Researcher: What is the target, and where does the binder sit?

Modeller: It is a DUF523 domain-containing protein from Pseudomonadota. The site is mostly loops, with some strand, and is rich in arginine. All structures and outcomes here are computed, and none has been tested experimentally.

Researcher: The target sequence is: MTRGRDGVADAVVRPRLLVSACLLGEQVRYDGRRLPVDPSIARWAAAGVVVSCCPEVAGGLPVPRPAAEIAADGAVRCRDGRNVSAPFRRGAEAALALCRRHAIRLALLQERSPSCGVSRIYDGSFSGRLVAGSGVTAALLRRHGIRVFGPHQLREVAQALQSEAG

The starting minibinder, our first parent sequence, is: MKELYRKMKAALLRFYGGLIDDTEDFLEDLHYAGVITQAEEDELRDKYVKPLVDARNALYDKLEEKEKEAA

Structure prediction before any mutation:
Amino acid sequence: MTRGRDGVADAVVRPRLLVSACLLGEQVRYDGRRLPVDPSIARWAAAGVVVSCCPEVAGGLPVPRPAAEIAADGAVRCRDGRNVSAPFRRGAEAALALCRRHAIRLALLQERSPSCGVSRIYDGSFSGRLVAGSGVTAALLRRHGIRVFGPHQLREVAQALQSEAG
Amino acid sequence: MKELYRKMKAALLRFYGGLIDDTEDFLEDLHYAGVITQAEEDELRDKYVKPLVDARNALYDKLEEKEKEAA
């Protein structure tokens, strides 16, 4: 049984969108900052359709933490050379597990992140140079059939949520 | 002193992280809105983001060295 907005039975609300925790204003970024929350994301969260995940924190990394970049060899490294690929991999797997647990097929992830970067990532030189590519989590989710959107694609997210409402 | 340098590293990351991210976000907004091309965005990043990254890295290294010396 479904209900409309006006006092008839509403559709059962369920999680349908995985969102990078930093886009929800959580204090999970490597630099310890909180980001402003876009009104569309706030509305989706208030509607109960969002599951939050910070893969780097889920993988065991602290806040704050040294910045990491994906190196040319595919490893995720801090600027001092320390290899952090294992926590990044664990965090990506945690994000995928959340998607599977909730039957989520859509993800909204932060750009430029070595975990969540959707289409652009830093090139491993720690010099502010971006290249085309995806973070560890974004790549994993895509390989498992999850549609991944960046923060400039909120209209596309809204359209996808409407299409999957049925 | 060791704790002081750790706190300064955290403050440095917050300060430069904000400058870098806000600059990157604005350049991406301009590109997405069609105001600048991808090539122009890359050029502006080199001009306005790279110096912030370099400053962050240099200061972080100085603080890291001071922290190790304090141990």

Say the binder gets glutamine in place of Met1 and valine in place of Asn57. Gain, loss, or no real change?

Modeller: A predicted loss, with no reliable pose. Met1 has no steady contact, but Asn57, on helix 2, hydrogen-bonds to target Arg79 and the Phe126 backbone. Valine's side chain cannot, making it the likelier cause.

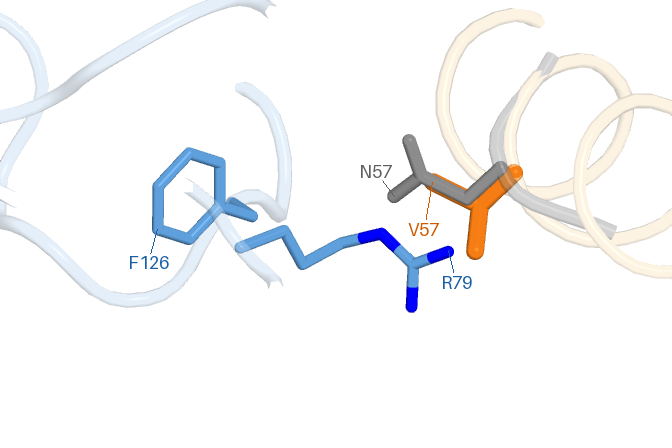
Valine in place of Asn57 near target Arg79 and Phe126, with the old side chain gray, the new orange and target residues blue. Each close-up shows one of several predicted models, with close polar atoms joined by dashes; some don't hold up in repeat predictions, and the text doesn't count them.

Researcher: Is the target held more firmly with aspartate in place of Leu13, arginine in place of Asp21, threonine in place of Glu24 and tyrosine in place of Gln38?

Modeller: No, far less firmly in the prediction, which finds no settled pose. Asp21, on helix 1, pairs with target Arg29 and Arg112, so arginine there plausibly brings repulsion, though any of these edits could contribute.

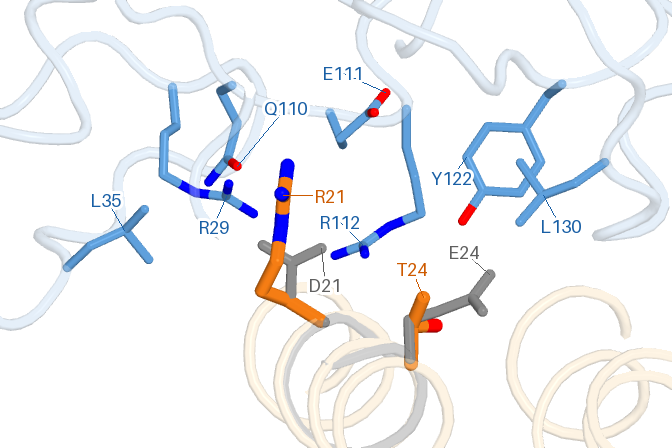
Arginine in place of Asp21 and threonine in place of Glu24, overlaid on the parent pose near target Arg29, Arg112 and Tyr122.

Researcher: Should I worry about histidine in place of Asn57?

Modeller: Yes, binding is predicted to worsen. Histidine still hydrogen-bonds to target Arg79 and Phe126, but a backbone hydrogen bond with Arg79 goes. The ring may fit less neatly here.

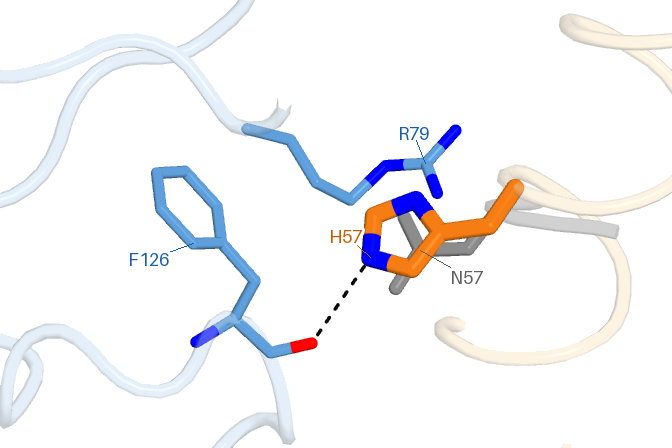
Histidine in place of Asn57, beside target Arg79 and Phe126.

Researcher: Does glutamate in place of Asp42 strengthen the hold?

Modeller: No, predicted binding stays roughly level, and we keep the parent sequence. This position loses its salt bridge to target Arg120, but binder Glu28 and Glu41 take up that arginine, probably compensating.

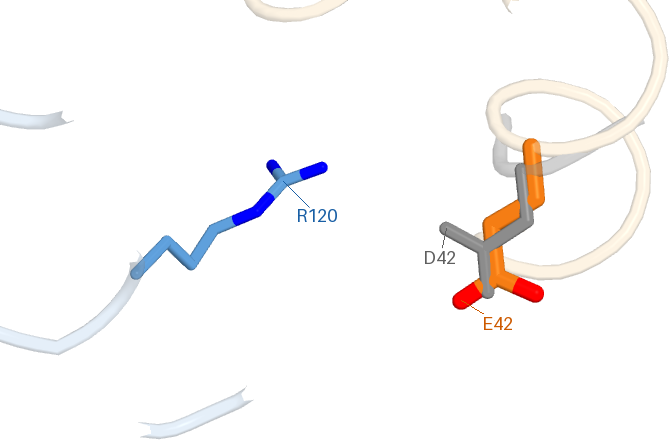
Glutamate in place of Asp42, with target Arg120.

Researcher: Take lysine in place of Arg14, lysine in place of Glu24 and histidine in place of Tyr60. Gain or loss?

Modeller: A large predicted loss, without a dependable pose. Glu24 lies against target Arg112 and hydrogen-bonds to Tyr122. A positive charge there is my main suspect, although it is not isolated.

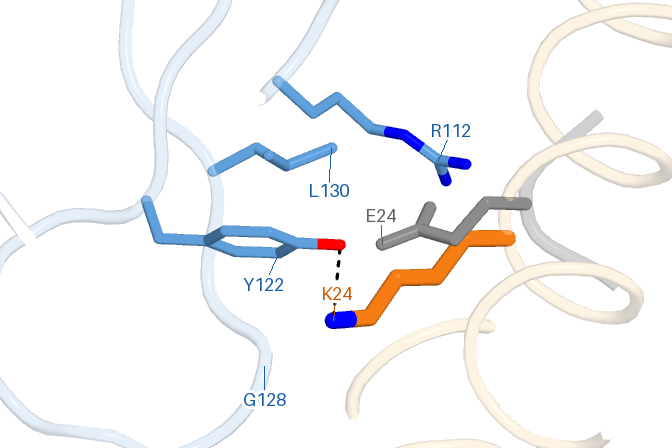
Lysine in place of Glu24, near target Arg112 and Tyr122.

Researcher: Is binding firmer with leucine in place of Ile20, glycine in place of Gln38, phenylalanine in place of Arg56 and glutamine in place of Asp61?

Modeller: No, it is predicted to be much weaker, with the pose uncertain. The edits remove side chains that hydrogen-bond to target Arg120 and Tyr30, plus the charge pairing with Arg79. Their separate costs are unknown.

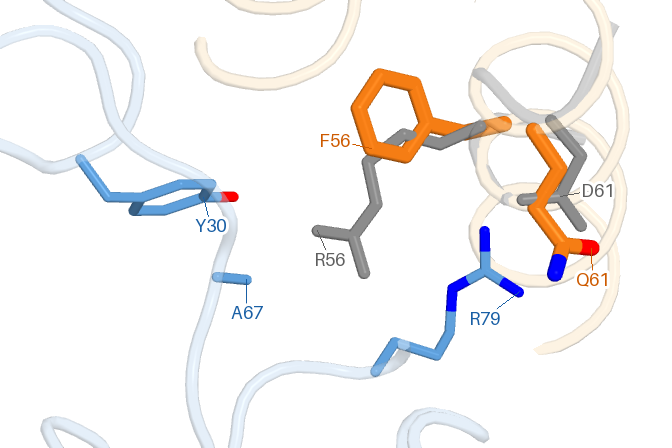
Phenylalanine in place of Arg56 and glutamine in place of Asp61, overlaid on the parent pose near target Tyr30 and Arg79.

Researcher: Could asparagine in place of Arg45 wreck binding?

Modeller: No, it is expected to enhance it, and this variant becomes the parent sequence. Arg45 rests on target Leu130 but crowds Arg120 with like charge. Asparagine probably relieves that repulsion, and it hydrogen-bonds to the target's Gly128 backbone. Binder Glu24 also gains a salt bridge to Arg112.

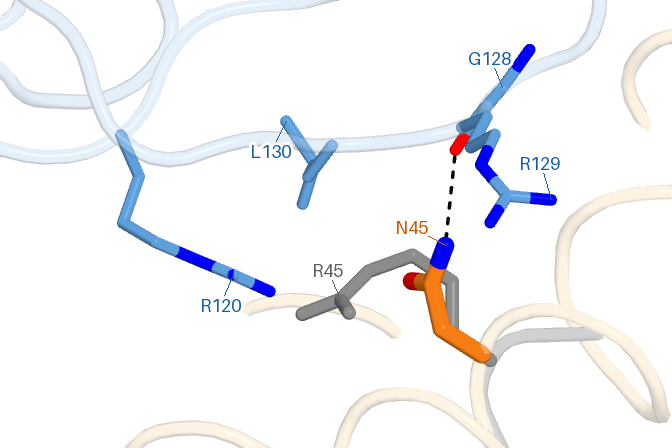
Asparagine in place of Arg45, among target Arg120, Gly128 and Leu130.

Researcher: Does asparagine in place of Glu41 strengthen binding?

Modeller: No, predicted binding falls sharply, and no convincing pose remains. Glu41 only grazes target Arg120, so contacts do not explain the size of the loss. Its negative charge may matter at a distance.

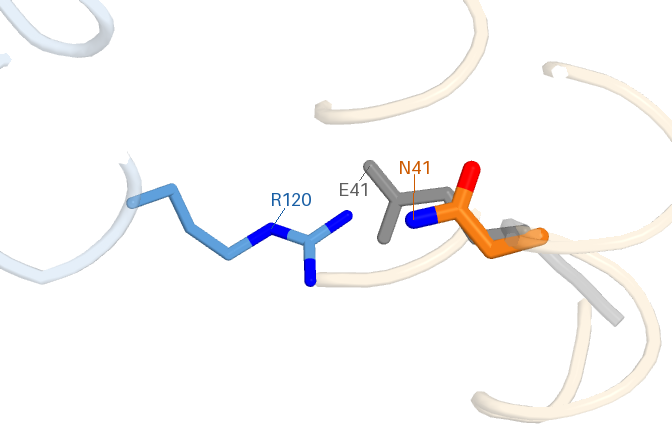
Asparagine in place of Glu41, overlaid on the parent pose near target Arg120.

Researcher: Say we put proline in place of Glu24 and tyrosine in place of Val53. Gain or loss?

Modeller: A large predicted loss, with no trustworthy pose. Proline gives up side-chain bonds to target Arg112 and Tyr122 and may distort helix 1. Tyrosine may be too bulky where valine nestles against target Ser127 and Gly128.

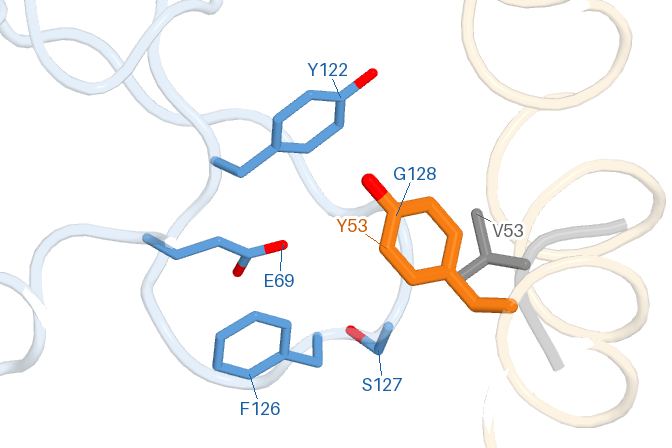
Tyrosine in place of Val53, near target Ser127 and Gly128.

Researcher: Is the grip firmer with leucine in place of Gly18, threonine in place of Tyr32, serine in place of Lys50 and leucine in place of Arg56?

Modeller: No, far looser in the prediction, which cannot place the binder confidently. Tyr32 and Lys50 lean on target His152 and Ser127, while leucine adds bulk near target Asp31 and Arg33. No single edit can be blamed.

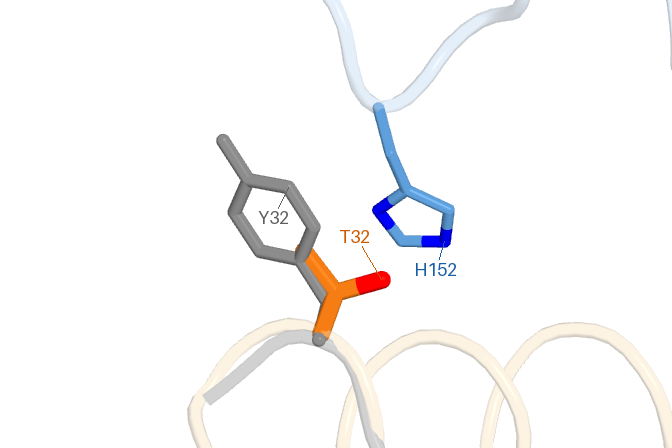
Threonine in place of Tyr32, overlaid on the parent pose near target His152.

Researcher: Should I worry about glycine in place of Asp22, glutamine in place of Glu24 and histidine in place of Asn57?

Modeller: No, predicted binding improves, and all three carry forward. Glutamine trades the salt bridge to target Arg112 for a hydrogen bond, keeps Tyr122 and reaches the Gly128 backbone. Asp22 was only brushing target Arg33. Since His57 alone did worse earlier, glutamine is a plausible but unproven source of the gain.

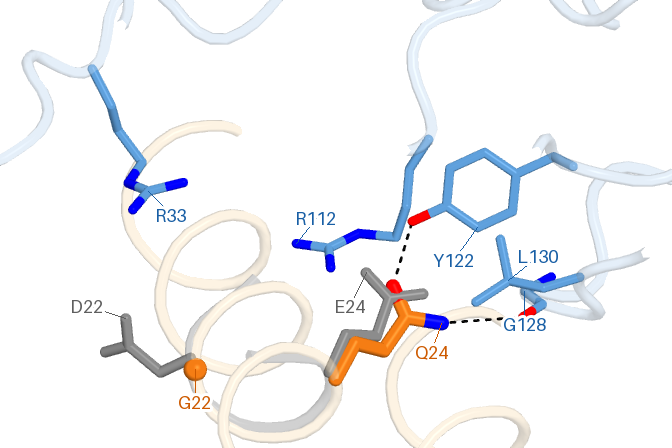
Glutamine in place of Glu24 and glycine in place of Asp22, near target Arg33, Arg112, Tyr122 and Gly128.

Researcher: Do alanine in place of Arg14, aspartate in place of Tyr32, glutamine in place of Asp54 and glutamate in place of Tyr60 strengthen the hold?

Modeller: Yes, predicted binding strengthens, giving a new parent sequence. Glu60 forms a salt bridge with target Arg79, and alanine removes a positive charge beside target Arg33. Both may help, despite lost packing on target His152. Position 54 makes no steady contact either way.

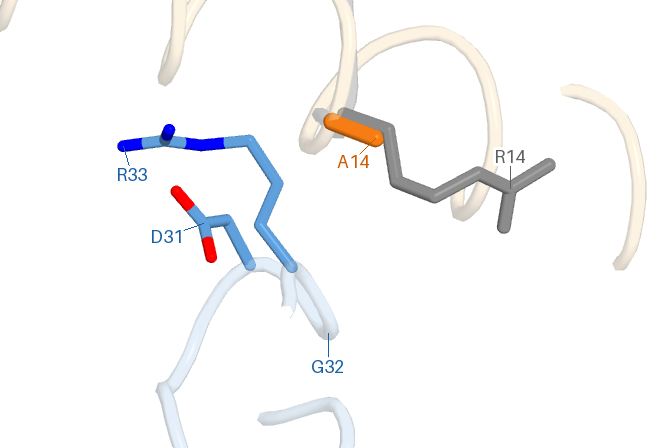
Alanine in place of Arg14, near target Asp31, Gly32 and Arg33.

Researcher: With glycine in place of Asp61, gain or loss?

Modeller: A predicted loss. Target Arg79 loses its salt bridges to both this position and binder Glu60. Glycine may also loosen the helix.

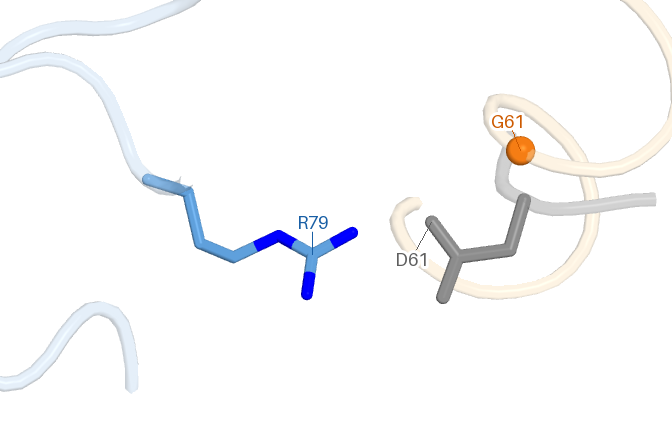
Glycine in place of Asp61, near target Arg79.

Researcher: Is binding firmer with arginine in place of Ala14 and aspartate in place of Gln24?

Modeller: No, it is predicted to be far weaker. Arginine packs against target Gly32 and Arg33, while aspartate loses glutamine's hydrogen bonds to Tyr122 and Gly128 and most of its packing. Earlier parents tolerated Arg14 and Glu24, so I suspect aspartate is too short.

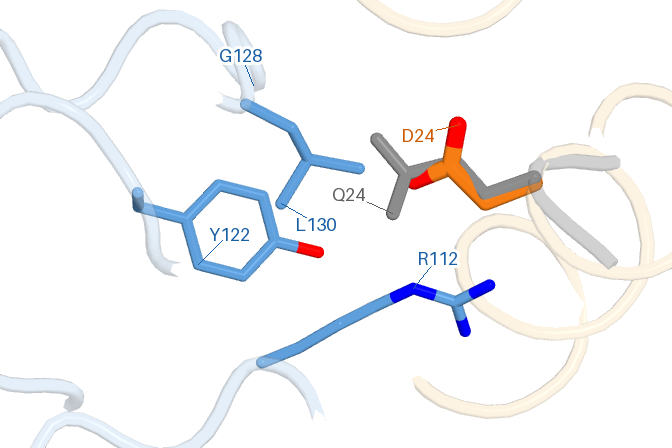
Aspartate in place of Gln24, near target Tyr122, Gly128 and Leu130.

Researcher: Might aspartate in place of Gly17 and threonine in place of Gln38 hurt?

Modeller: Yes, binding is predicted to worsen. Gly17's backbone hydrogen bond to target Arg33 disappears, and aspartate presses against the like-charged target Asp31. Binder Leu13 and Arg56 also lose contacts. Gln38 was marginal, so position 17 seems likelier to be responsible.

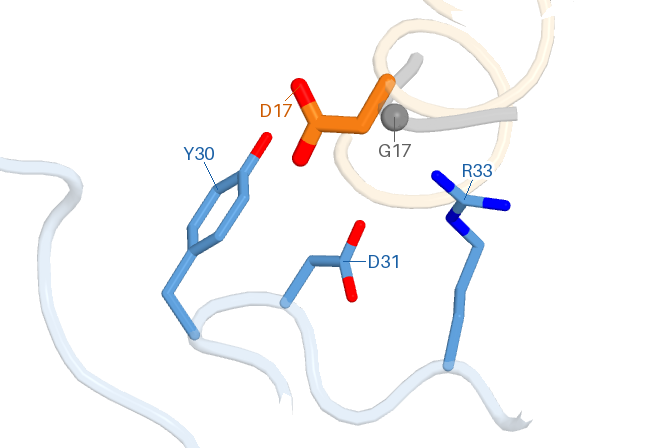
Aspartate in place of Gly17, beside target Tyr30, Asp31 and Arg33.

Researcher: Do asparagine in place of His57 and tyrosine in place of Glu60 strengthen binding?

Modeller: No, predicted binding hardly moves, so the parent sequence stays. Asparagine restores hydrogen bonds to target Arg79 and Phe126, while tyrosine gives up the Arg79 salt bridge. The effects may cancel.

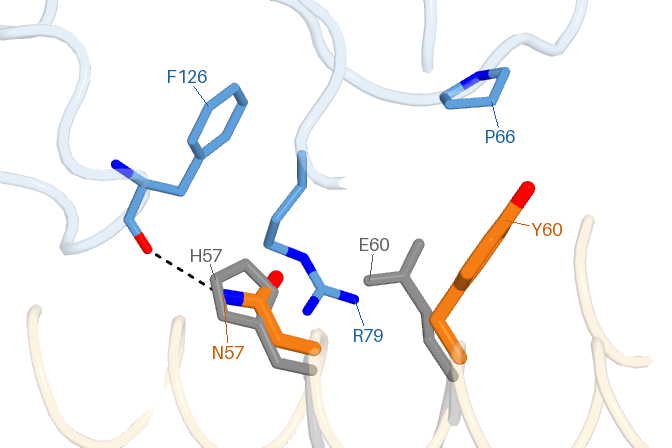
Asparagine in place of His57 and tyrosine in place of Glu60, near target Pro66, Arg79 and Phe126.

Researcher: Take valine in place of Leu12 and glutamate in place of Asp42. Gain or loss?

Modeller: A predicted gain, and both carry forward. Contacts do not explain it: neither new residue steadily touches the target, and binder Glu60 loses its salt bridge to target Arg79.

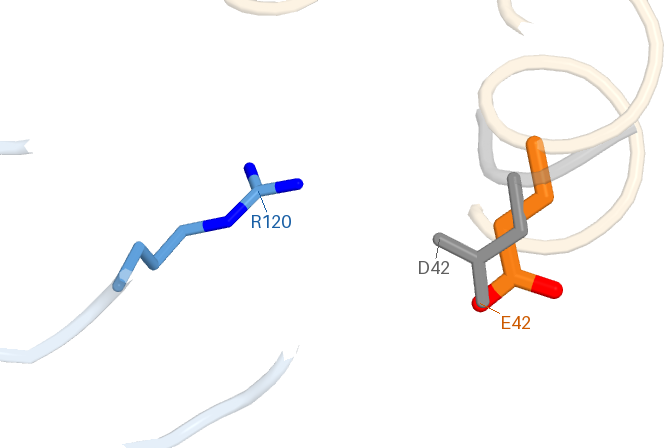
Glutamate in place of Asp42, with target Arg120.

Researcher: Which design is best overall?

Modeller: That last variant, which has a confidently modelled interface and is predicted to bind far better than the start: MKELYRKMKAAVLAFYGGLIDGTQDFLEDLHDAGVITQAEEEELNDKYVKPLVQARHALEDKLEEKEKEAA

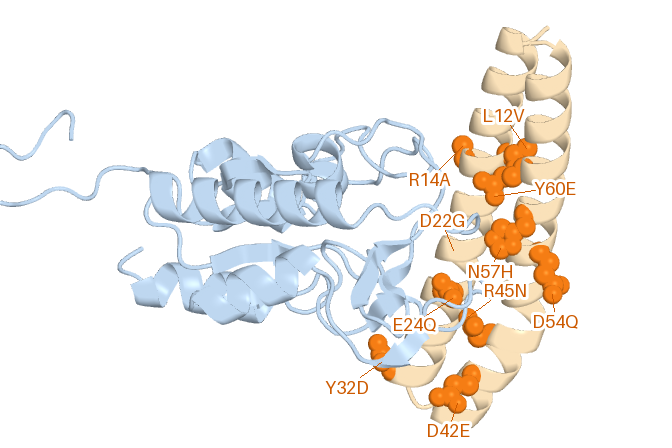
The final complex, with the target pale blue, the binder pale orange and side chains that differ from the start as orange spheres.

Researcher: What does this target want from a binder?

Modeller: The predictions favor acidic side chains facing its arginines. Binder Asp21, Asp25 and Glu28 surround target Arg112, with Asp21 also reaching Arg29 and Arg33. Binder Glu28 and Glu41 meet target Arg120, Asp46 meets Arg129, and Asp61 meets Arg79.

Between those charges, they favor neutral hydrogen bonders: binder Gln24, long enough to reach target Tyr122 and Gly128, and Asn45, also at Gly128. Binder position 57 takes histidine or asparagine, depending on context. Binder Leu13 and compact Val53 supply packing, Gly17 sits close to the target loop, and Arg56 hydrogen-bonds to target Tyr30.

They argue against positive charge at binder position 45 and against stripping the acids at 41 and 61. Less certainly, since these came in combinations, they disfavor positive charge at 21 or 24, a short side chain or proline at 24, acid at 17, bulk at 53 and valine at 57.